# Recognition of a nucleotidyltransferase domain by a two-helix minibinder

The target is a bacterial polymerase beta nucleotidyltransferase domain-containing protein: MTEIIPLKHYHFLGELVSLPFVEAVYLFGSRARGDHRERSDIDLAVFCPSASAQDWLQVLAIVEQADTLLTIDCVRLDAEPENSPLRAAIERDKKVLYER

The starting binder has 66 residues: SEEELREAVERILERMLEAMIRRFERFKEEHGEDPEDHERYLERLLEHYGRQRRRFERYLERELNQ

A model of the two together, with the target as the first chain:
């Protein structure tokens, strides 16, 4: 439990899950695995199969305006090819932050 | 229209760059005056911006080719 980022303290997560097209948000990468450093990125995978590219721009706007000095790497999970190494790595490591 | 979409994409990418510049200035205010630390953080921001931009361009290309 102590290895999971206290993301509930970041307002951007609340903004993301309020978007009607966002169906799930997962943490992946070093913070999900627990081997991160203090300045490690926050790696998010967002599942939003009904979103347009323009809708995805709203996600990017939220994370780029987030009140943190950490960079937030945002992957659109449903847009990654099913056989991509990135999608496989996300599925292996993911922790649920939000599911509708 | 495709032209309106391209214009919207360009505005968002520009705002992302502006947000990155503001984040860099905040970092300098909060983390002392070590120029090498400032440069390392800026490089991280630029790599992040480039990665996010390239990823978005792939998502957009996939949508237009559907």
């Amino acid at each position: 439990m102590t290895e999971i980022i206290p993301l509930k303290h970041y307002h951007f997560l609340g903004e993301l899950v309020s978007l009607p097209f966002v169906e799930a948000v997962y943490l992946f990468g070093s913070r999900a695995r627990g081997d991160h450093r203090e300045r490690s990125d926050i790696d998010l995978a967002v599942f939003c199969p009904s979103a347009s590219a323009q809708d995805w721009l709203q996600v990017l706007a939220i994370v780029e305006q987030a009140d943190t000095l950490l960079t937030i790497d945002c992957v659109r999970l449903d847009a990654e090819p099913e056989n991509s190494p990135l999608r496989a790595a996300i599925e292996r490591d993911k922790k649920v932050l939000y599911e509708r | 229209s495709e032209e309106e979409l391209r214009e919207a994409v360009e505005r968002i990418l520009e705002r992302m760059l502006e947000a990155m510049i503001r984040r860099f200035e905040r970092f300098k205010e909060e983390h002392g005056e070590d120029p090498e630390d400032h440069e390392r953080y800026l490089e991280r921001l630029l790599e992040h911006y480039g990665r996010q931009r390239r990823r978005f361009e792939r998502y957009l290309e996939r949508e237009l080719n559907q």

The site spans a target helix (Ala53 to Gln65), the loop after it (Ala66 to Thr71) and a strand (Ile72 to Val75), with Arg39 and Asp41 on a neighboring loop. The binder's first helix follows the target helix toward the loop, while its second reaches the strand and the neighboring loop. All structures and binding effects described here are predicted by computation, and none has been measured.

Each step mutates the parent, the best design up to that point.

## 1. E30M

E30M makes predicted binding no different. In the binder's first helix, Glu30 only grazes target Leu69, whereas methionine rests against it. Meanwhile binder Arg44 loses its hydrogen bond to the backbone of target Arg39 and lies near that residue's like charge, which may offset the nonpolar gain. The parent stays.

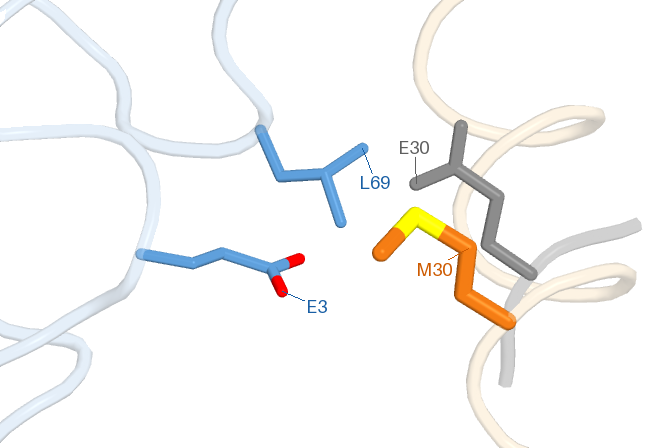
E30M near target Glu3 and Leu69, with the old side chain gray, the new one orange and target residues blue. Here and below, any dashes link polar atoms that lie close in one sampled model; some don't hold up in repeat predictions, and the text doesn't count them.

## 2. R23I/R55I

If R23I/R55I is made, the binder is expected to bind far worse, and no reliable bound arrangement emerges. In the parent, Arg23 of the first helix hydrogen-bonds to the target backbone at Glu64, Ala66 and Thr68, and Arg55 of the second pairs with target Asp73. Isoleucine can do neither job, though the two losses cannot be weighed separately. Both mutations are dropped.

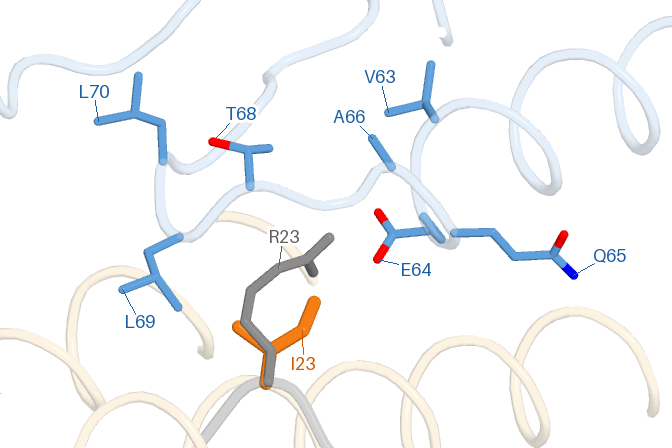
R23I with target Glu64, Ala66, Thr68 and Leu69.

## 3. M16I/H31N/R44K

Predicted affinity after M16I/H31N/R44K is improved. In the binder's first helix, Ile16 adds target Leu60 and Ala61 to methionine's contact with Glu64. In its connecting loop, Asn31 hydrogen-bonds to target Arg39, which histidine hardly reached. In its second helix, Lys44 keeps the salt bridge to target Asp41 but gives up the bond to the Arg39 backbone.

Fuller coverage of the target helix may contribute, but no single mutation can be credited. The triple mutant becomes the parent.

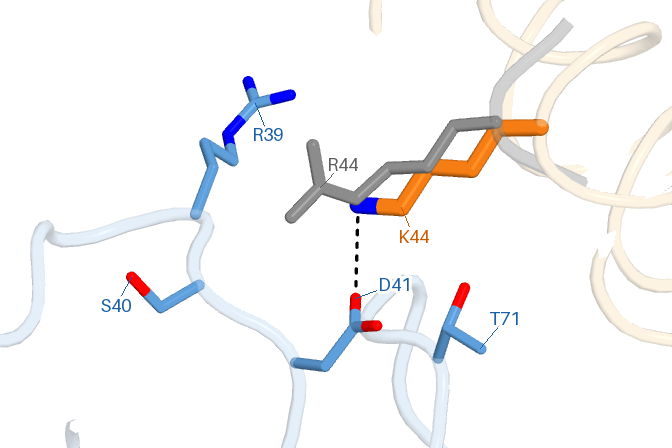
R44K with target Arg39, Ser40, Asp41 and Thr71.

## 4. I16M/R23K/R51K

In the presence of I16M/R23K/R51K, modelled binding appears diminished. Binder Met16 again touches only target Glu64. Binder Lys23 holds the target backbone at Thr68 but lacks arginine's contacts with Glu64 and Leu69, while Lys51, in the second helix, preserves the salt bridge to target Asp73. The direct losses fall at positions 16 and 23, but their cost is not isolated. The parent is kept.

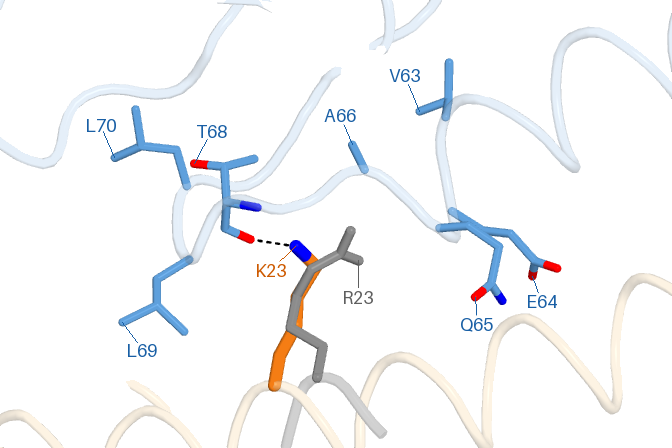
R23K beside target Glu64, Thr68 and Leu69.

## 5. R23K/R58E

The prediction is that R23K/R58E, placed in the parent, is strongly unfavorable to binding. Binder Lys23 again retains only the bond to target Thr68. In the binder's second helix, Arg58 lies at the edge of contact with target Glu80, and glutamate finds no lasting partner. Repulsion between the acids is plausible, although unproven. Neither mutation is retained.

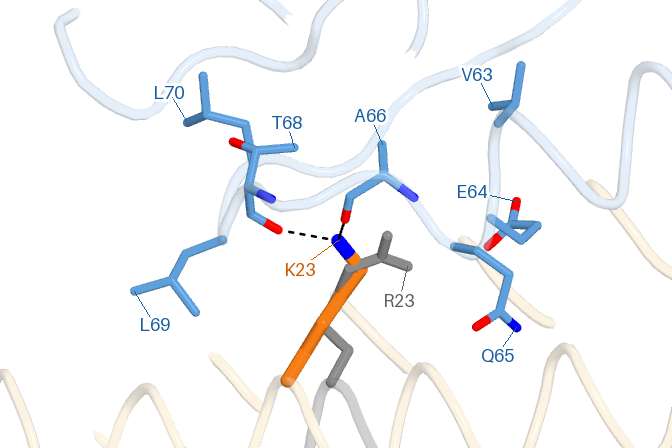
R23K against the target segment from Val63 to Leu70.

## 6. I12L

I12L makes predicted binding weaker. Ile12, in the binder's first helix, lies against target Leu57, and leucine extends to Leu60 and Ala61 as well. However, binder Ile16 loses target Leu60, and binder Arg23 loses its salt bridge to target Glu64 and its contact with Leu69. In this parent, the local gain seems to come at the neighbors' expense, and it is not adopted.

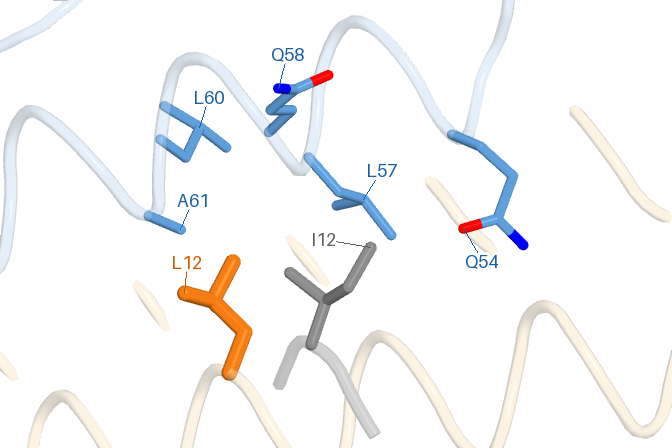
I12L with target Leu57, Leu60 and Ala61.

## 7. R23K/Y59W

If R23K/Y59W is made, the binder is predicted to bind far worse. Tyr59, in the binder's second helix, touches target Trp56, Arg76 and Ala79 and hydrogen-bonds to the Arg76 backbone. Tryptophan lacks that bond and lies instead against target Ala53, Trp56 and Leu57. Binder Lys23 bonds to the target backbone at Thr68 and Leu70 but releases Glu64. With two distant regions altered, the cause is unresolved. The parent stands.

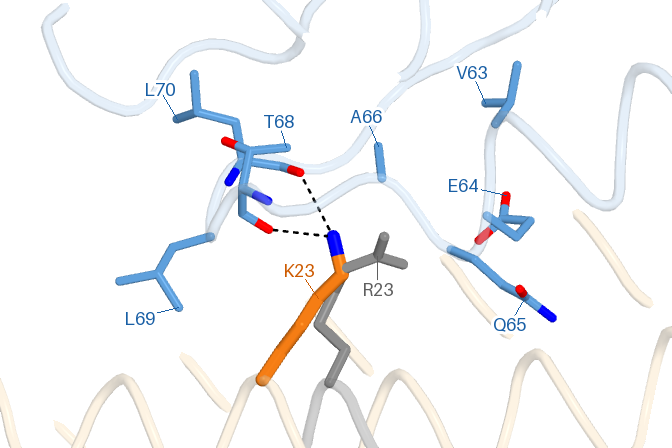
R23K with target Glu64, Thr68 and Leu70.

## 8. F56L

Computed affinity after F56L is improved. In the binder's second helix, Phe56 contacts target Ala53 and Leu57, whereas leucine meets target Leu60. The first helix adjusts too: binder Leu5 gains target Ala53, and binder Ile12 gains target Leu60 and Ala61, although some contacts farther along lapse. The smaller side chain may let the helices settle more comfortably. Leu56 is carried forward.

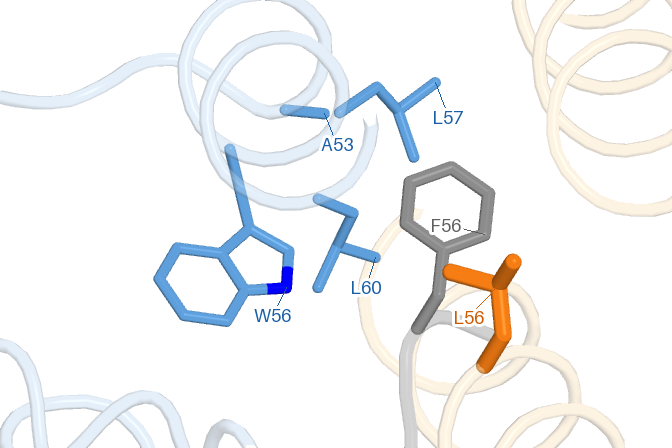
F56L among target Ala53, Trp56, Leu57 and Leu60.

## 9. L5V/R22K/E63Y

With L5V/R22K/E63Y present, predicted binding appears diminished. Val5 and Tyr63, near the binder's two ends, touch target Ala53 as their predecessors do. In the first helix, Arg22 hydrogen-bonds to target Gln65, but the shorter lysine makes no stable contact. That loss is a reasonable suspect, though it is not tested alone. The parent remains.

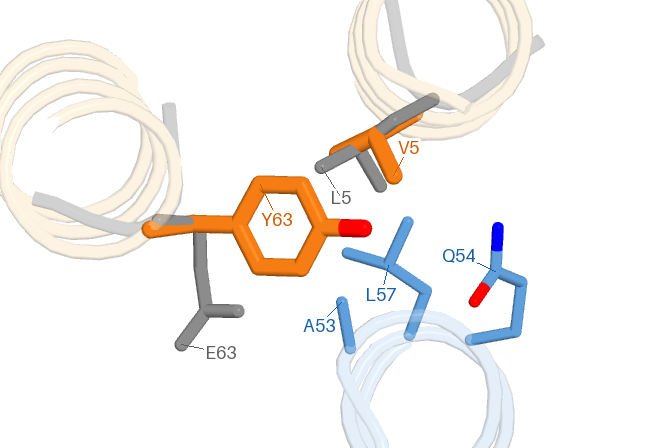
L5V and E63Y with target Ala53, Gln54 and Leu57.

## 10. R15I

In the model, R15I seems inconsequential for binding. Arg15, in the binder's first helix, skims target Ala61 and Gln65, and isoleucine sits more firmly against Gln65. Binder Val9 and Ile12 lose target Leu57 and Leu60 respectively, so packing appears merely redistributed. Arg15 stays.

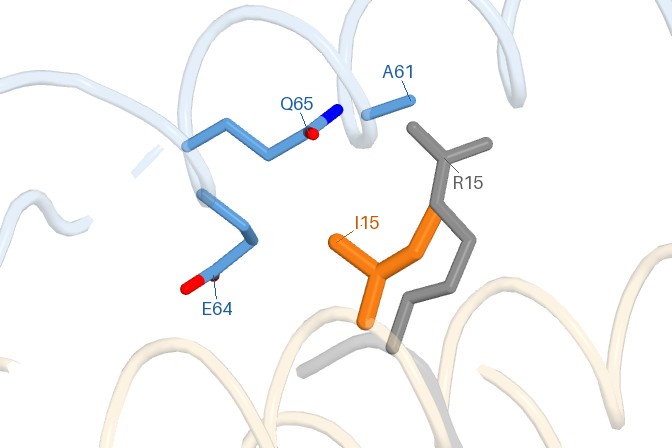
R15I with target Ala61, Glu64 and Gln65.

## 11. A8S/Q52L

A8S/Q52L leaves the complex predicted to form about as readily. In the binder's first helix, Ser8 adds a hydrogen bond to target Gln54, and in its second, Leu52 leans on target Glu64. Both replace marginal contacts. Binder Ile12 and Tyr59 lose target Leu60 and Trp56 respectively, perhaps cancelling the gains. The parent is unchanged.

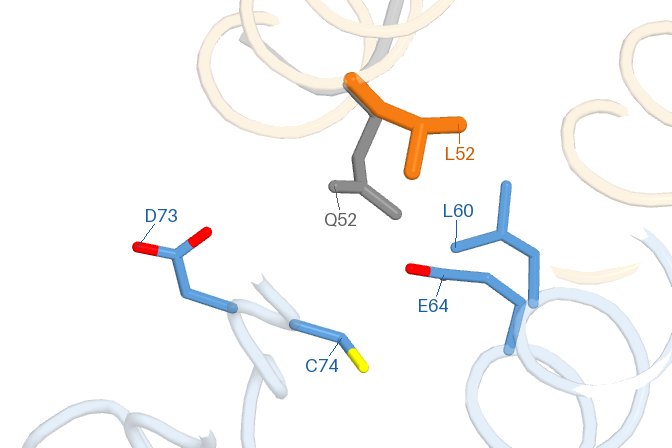
Q52L with target Leu60, Glu64, Asp73 and Cys74.

## 12. I16H

Upon I16H, the complex is expected to form about as readily as before. In this parent, binder Ile16 rests only on target Glu64, and histidine does likewise. A new hydrogen bond from binder Gln52 to target Asp73 brings no evident benefit. Position 16 seems tolerant here, and isoleucine is kept.

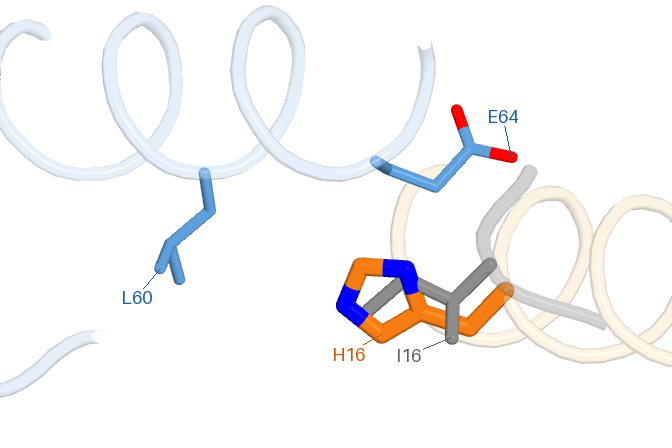
I16H beside target Leu60 and Glu64.

## 13. I12L/Y59W

I12L/Y59W makes predicted binding stronger. Binder Leu12 keeps isoleucine's contacts with target Leu60 and Ala61. Binder Trp59 gives up a hydrogen bond to target Arg76, but its broad ring covers Leu57 along with Ala53 and Trp56.

I12L lost ground alone in step 6, as did Y59W alongside R23K in step 7. They now occur together and with binder Leu56, whose smaller size may leave room for them, although the mutations could also depend on each other. The double mutant becomes the parent.

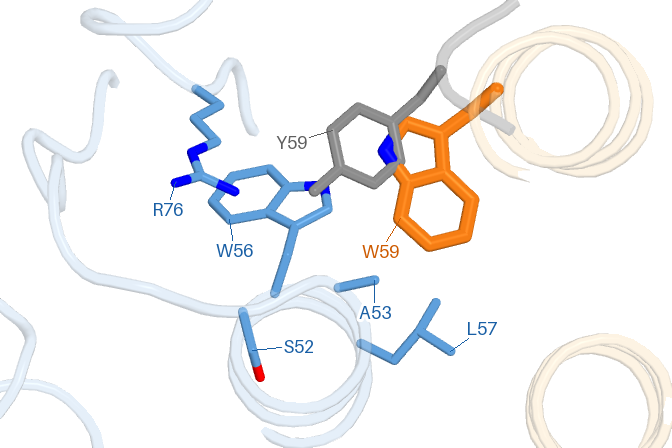
Y59W with target Ala53, Trp56, Leu57 and Arg76.

## 14. R23K

If R23K is made alone, the binder is expected to bind about equally well. Lysine still donates hydrogen bonds to the target backbone at Ala66 and Thr68, while losing Glu64 and Leu69. This suggests that the setbacks in steps 4, 5 and 7 owe something to the accompanying mutations or to the earlier parent. Arg23 is retained.

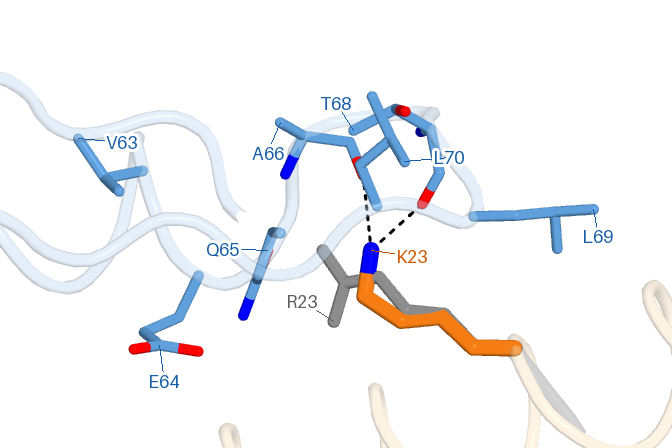
R23K with target Glu64, Ala66, Thr68 and Leu69.

## 15. R23K/D37E

Predicted affinity after R23K/D37E is essentially unchanged. Binder Lys23 behaves as in step 14, and Glu37, in the second helix, maintains aspartate's salt bridge to target Arg39. Both mutations conserve charge, and the differences in length appear tolerable. Neither is carried forward.

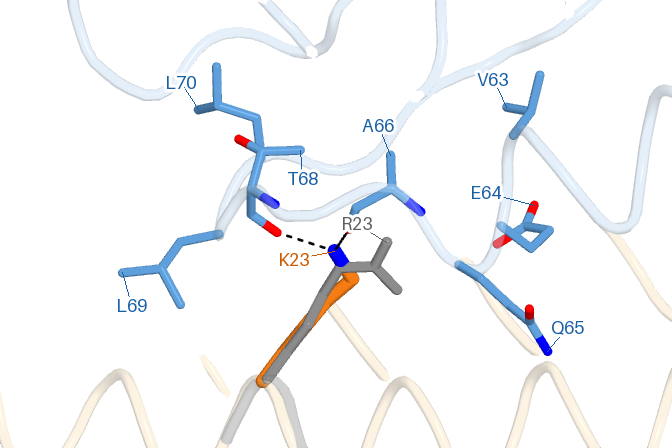
R23K near target Ala66, Thr68 and their neighbors.

## 16. F27I/R55E

In the presence of F27I/R55E, computed binding appears diminished. Phe27, in the binder's first helix, lies against target Arg39 and Leu69, whereas isoleucine only brushes Leu69. Binder Glu55 loses arginine's salt bridge to target Asp73 and its hydrogen bond to the Cys74 backbone. An acid is a poor match for this acidic strand, but either mutation could account for the decline. The parent stays.

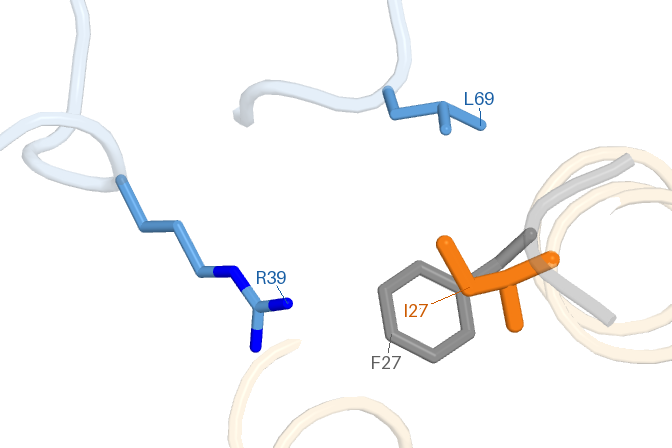
F27I with target Arg39 and Leu69.

## 17. V9Y/R23W

V9Y/R23W, placed in the parent, is predicted to be strongly unfavorable to binding, and the binder cannot be positioned with confidence. In the parent's first helix, Val9 touches target Leu57 and Arg23 bonds to the target loop's backbone. Tyrosine may crowd the former site, and tryptophan lacks the charge and flexibility suited to the latter. Without dependable new contacts, both ideas remain conjecture. The mutations are discarded.

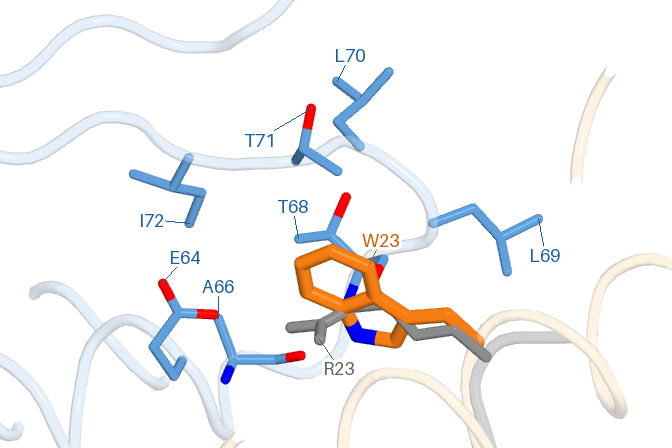
R23W, laid onto the parent's pose, with target Glu64, Ala66, Thr68 and Leu69.

## 18. L5V/L12F/F27M

Upon L5V/L12F/F27M, the complex is predicted to form far less readily. Binder Val5 keeps target Ala53, and binder Met27 keeps target Leu69 but loses Arg39. Binder Phe12 spreads onto target Leu57, which binder Trp59 no longer touches. The aromatic rings may compete for space, but these modest contact changes do not fully explain so large a decline. The parent is kept.

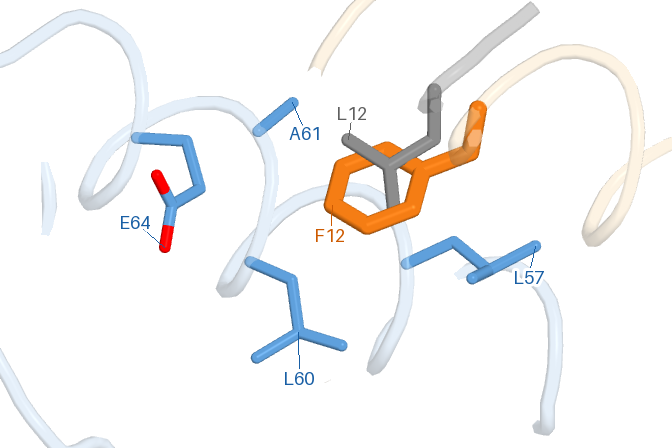
L12F with target Leu57, Leu60, Ala61 and Glu64.

## What the target wants from a binder

The best design is the one from step 13: SEEELREAVERLLERILEAMIRRFERFKEENGEDPEDHERYLEKLLEHYGRQRRRLERWLERELNQ

It carries I12L/M16I/H31N/R44K/F56L/Y59W and is predicted to bind far better than the starting binder, through a confidently modelled interface.

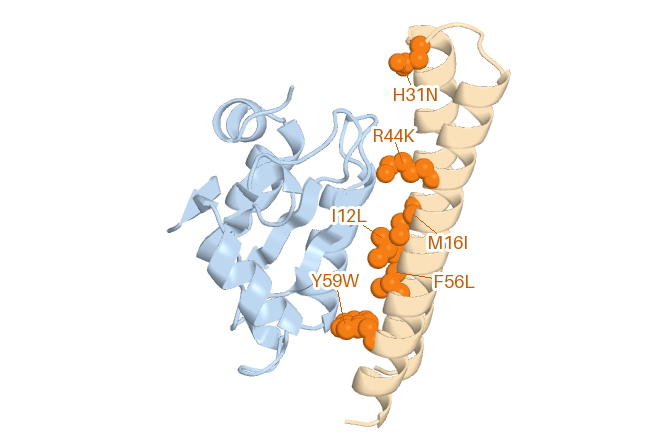
The final complex, with the target pale blue, the binder pale orange and side chains that differ from the start as orange spheres.

Along the target helix, the predictions favor nonpolar side chains that fit as a group. Binder Leu5, Val9, Leu12 and Trp59 cover target Ala53, Trp56, Leu57, Leu60 and Ala61. Leucine is preferred to phenylalanine at binder position 56, the only gain traced to a single mutation. Binder positions 15, 16 and 30 tolerate some variation.

At the target loops and strand, the favored design supplies hydrogen-bond donors and complementary charges. Binder position 23 engages the loop backbone through arginine or, in the final setting, lysine. Binder Arg22 bonds to target Gln65, binder Phe27 covers target Arg39 and Leu69, and an acid at binder position 37 pairs with Arg39. Binder Arg26, Lys44, Arg51 and Arg55 meet the target's Asp67, Asp41 and Asp73.

The predictions disfavor variants with a hydrophobic residue at binder position 23, an acid at 55 or 58, an aromatic ring at 9 or 12, or no ring at 27. Each of these warnings comes from combined mutations, so none is established alone. Added contact is no guarantee of better predicted binding, and a packing mutation is best judged together with its neighbors.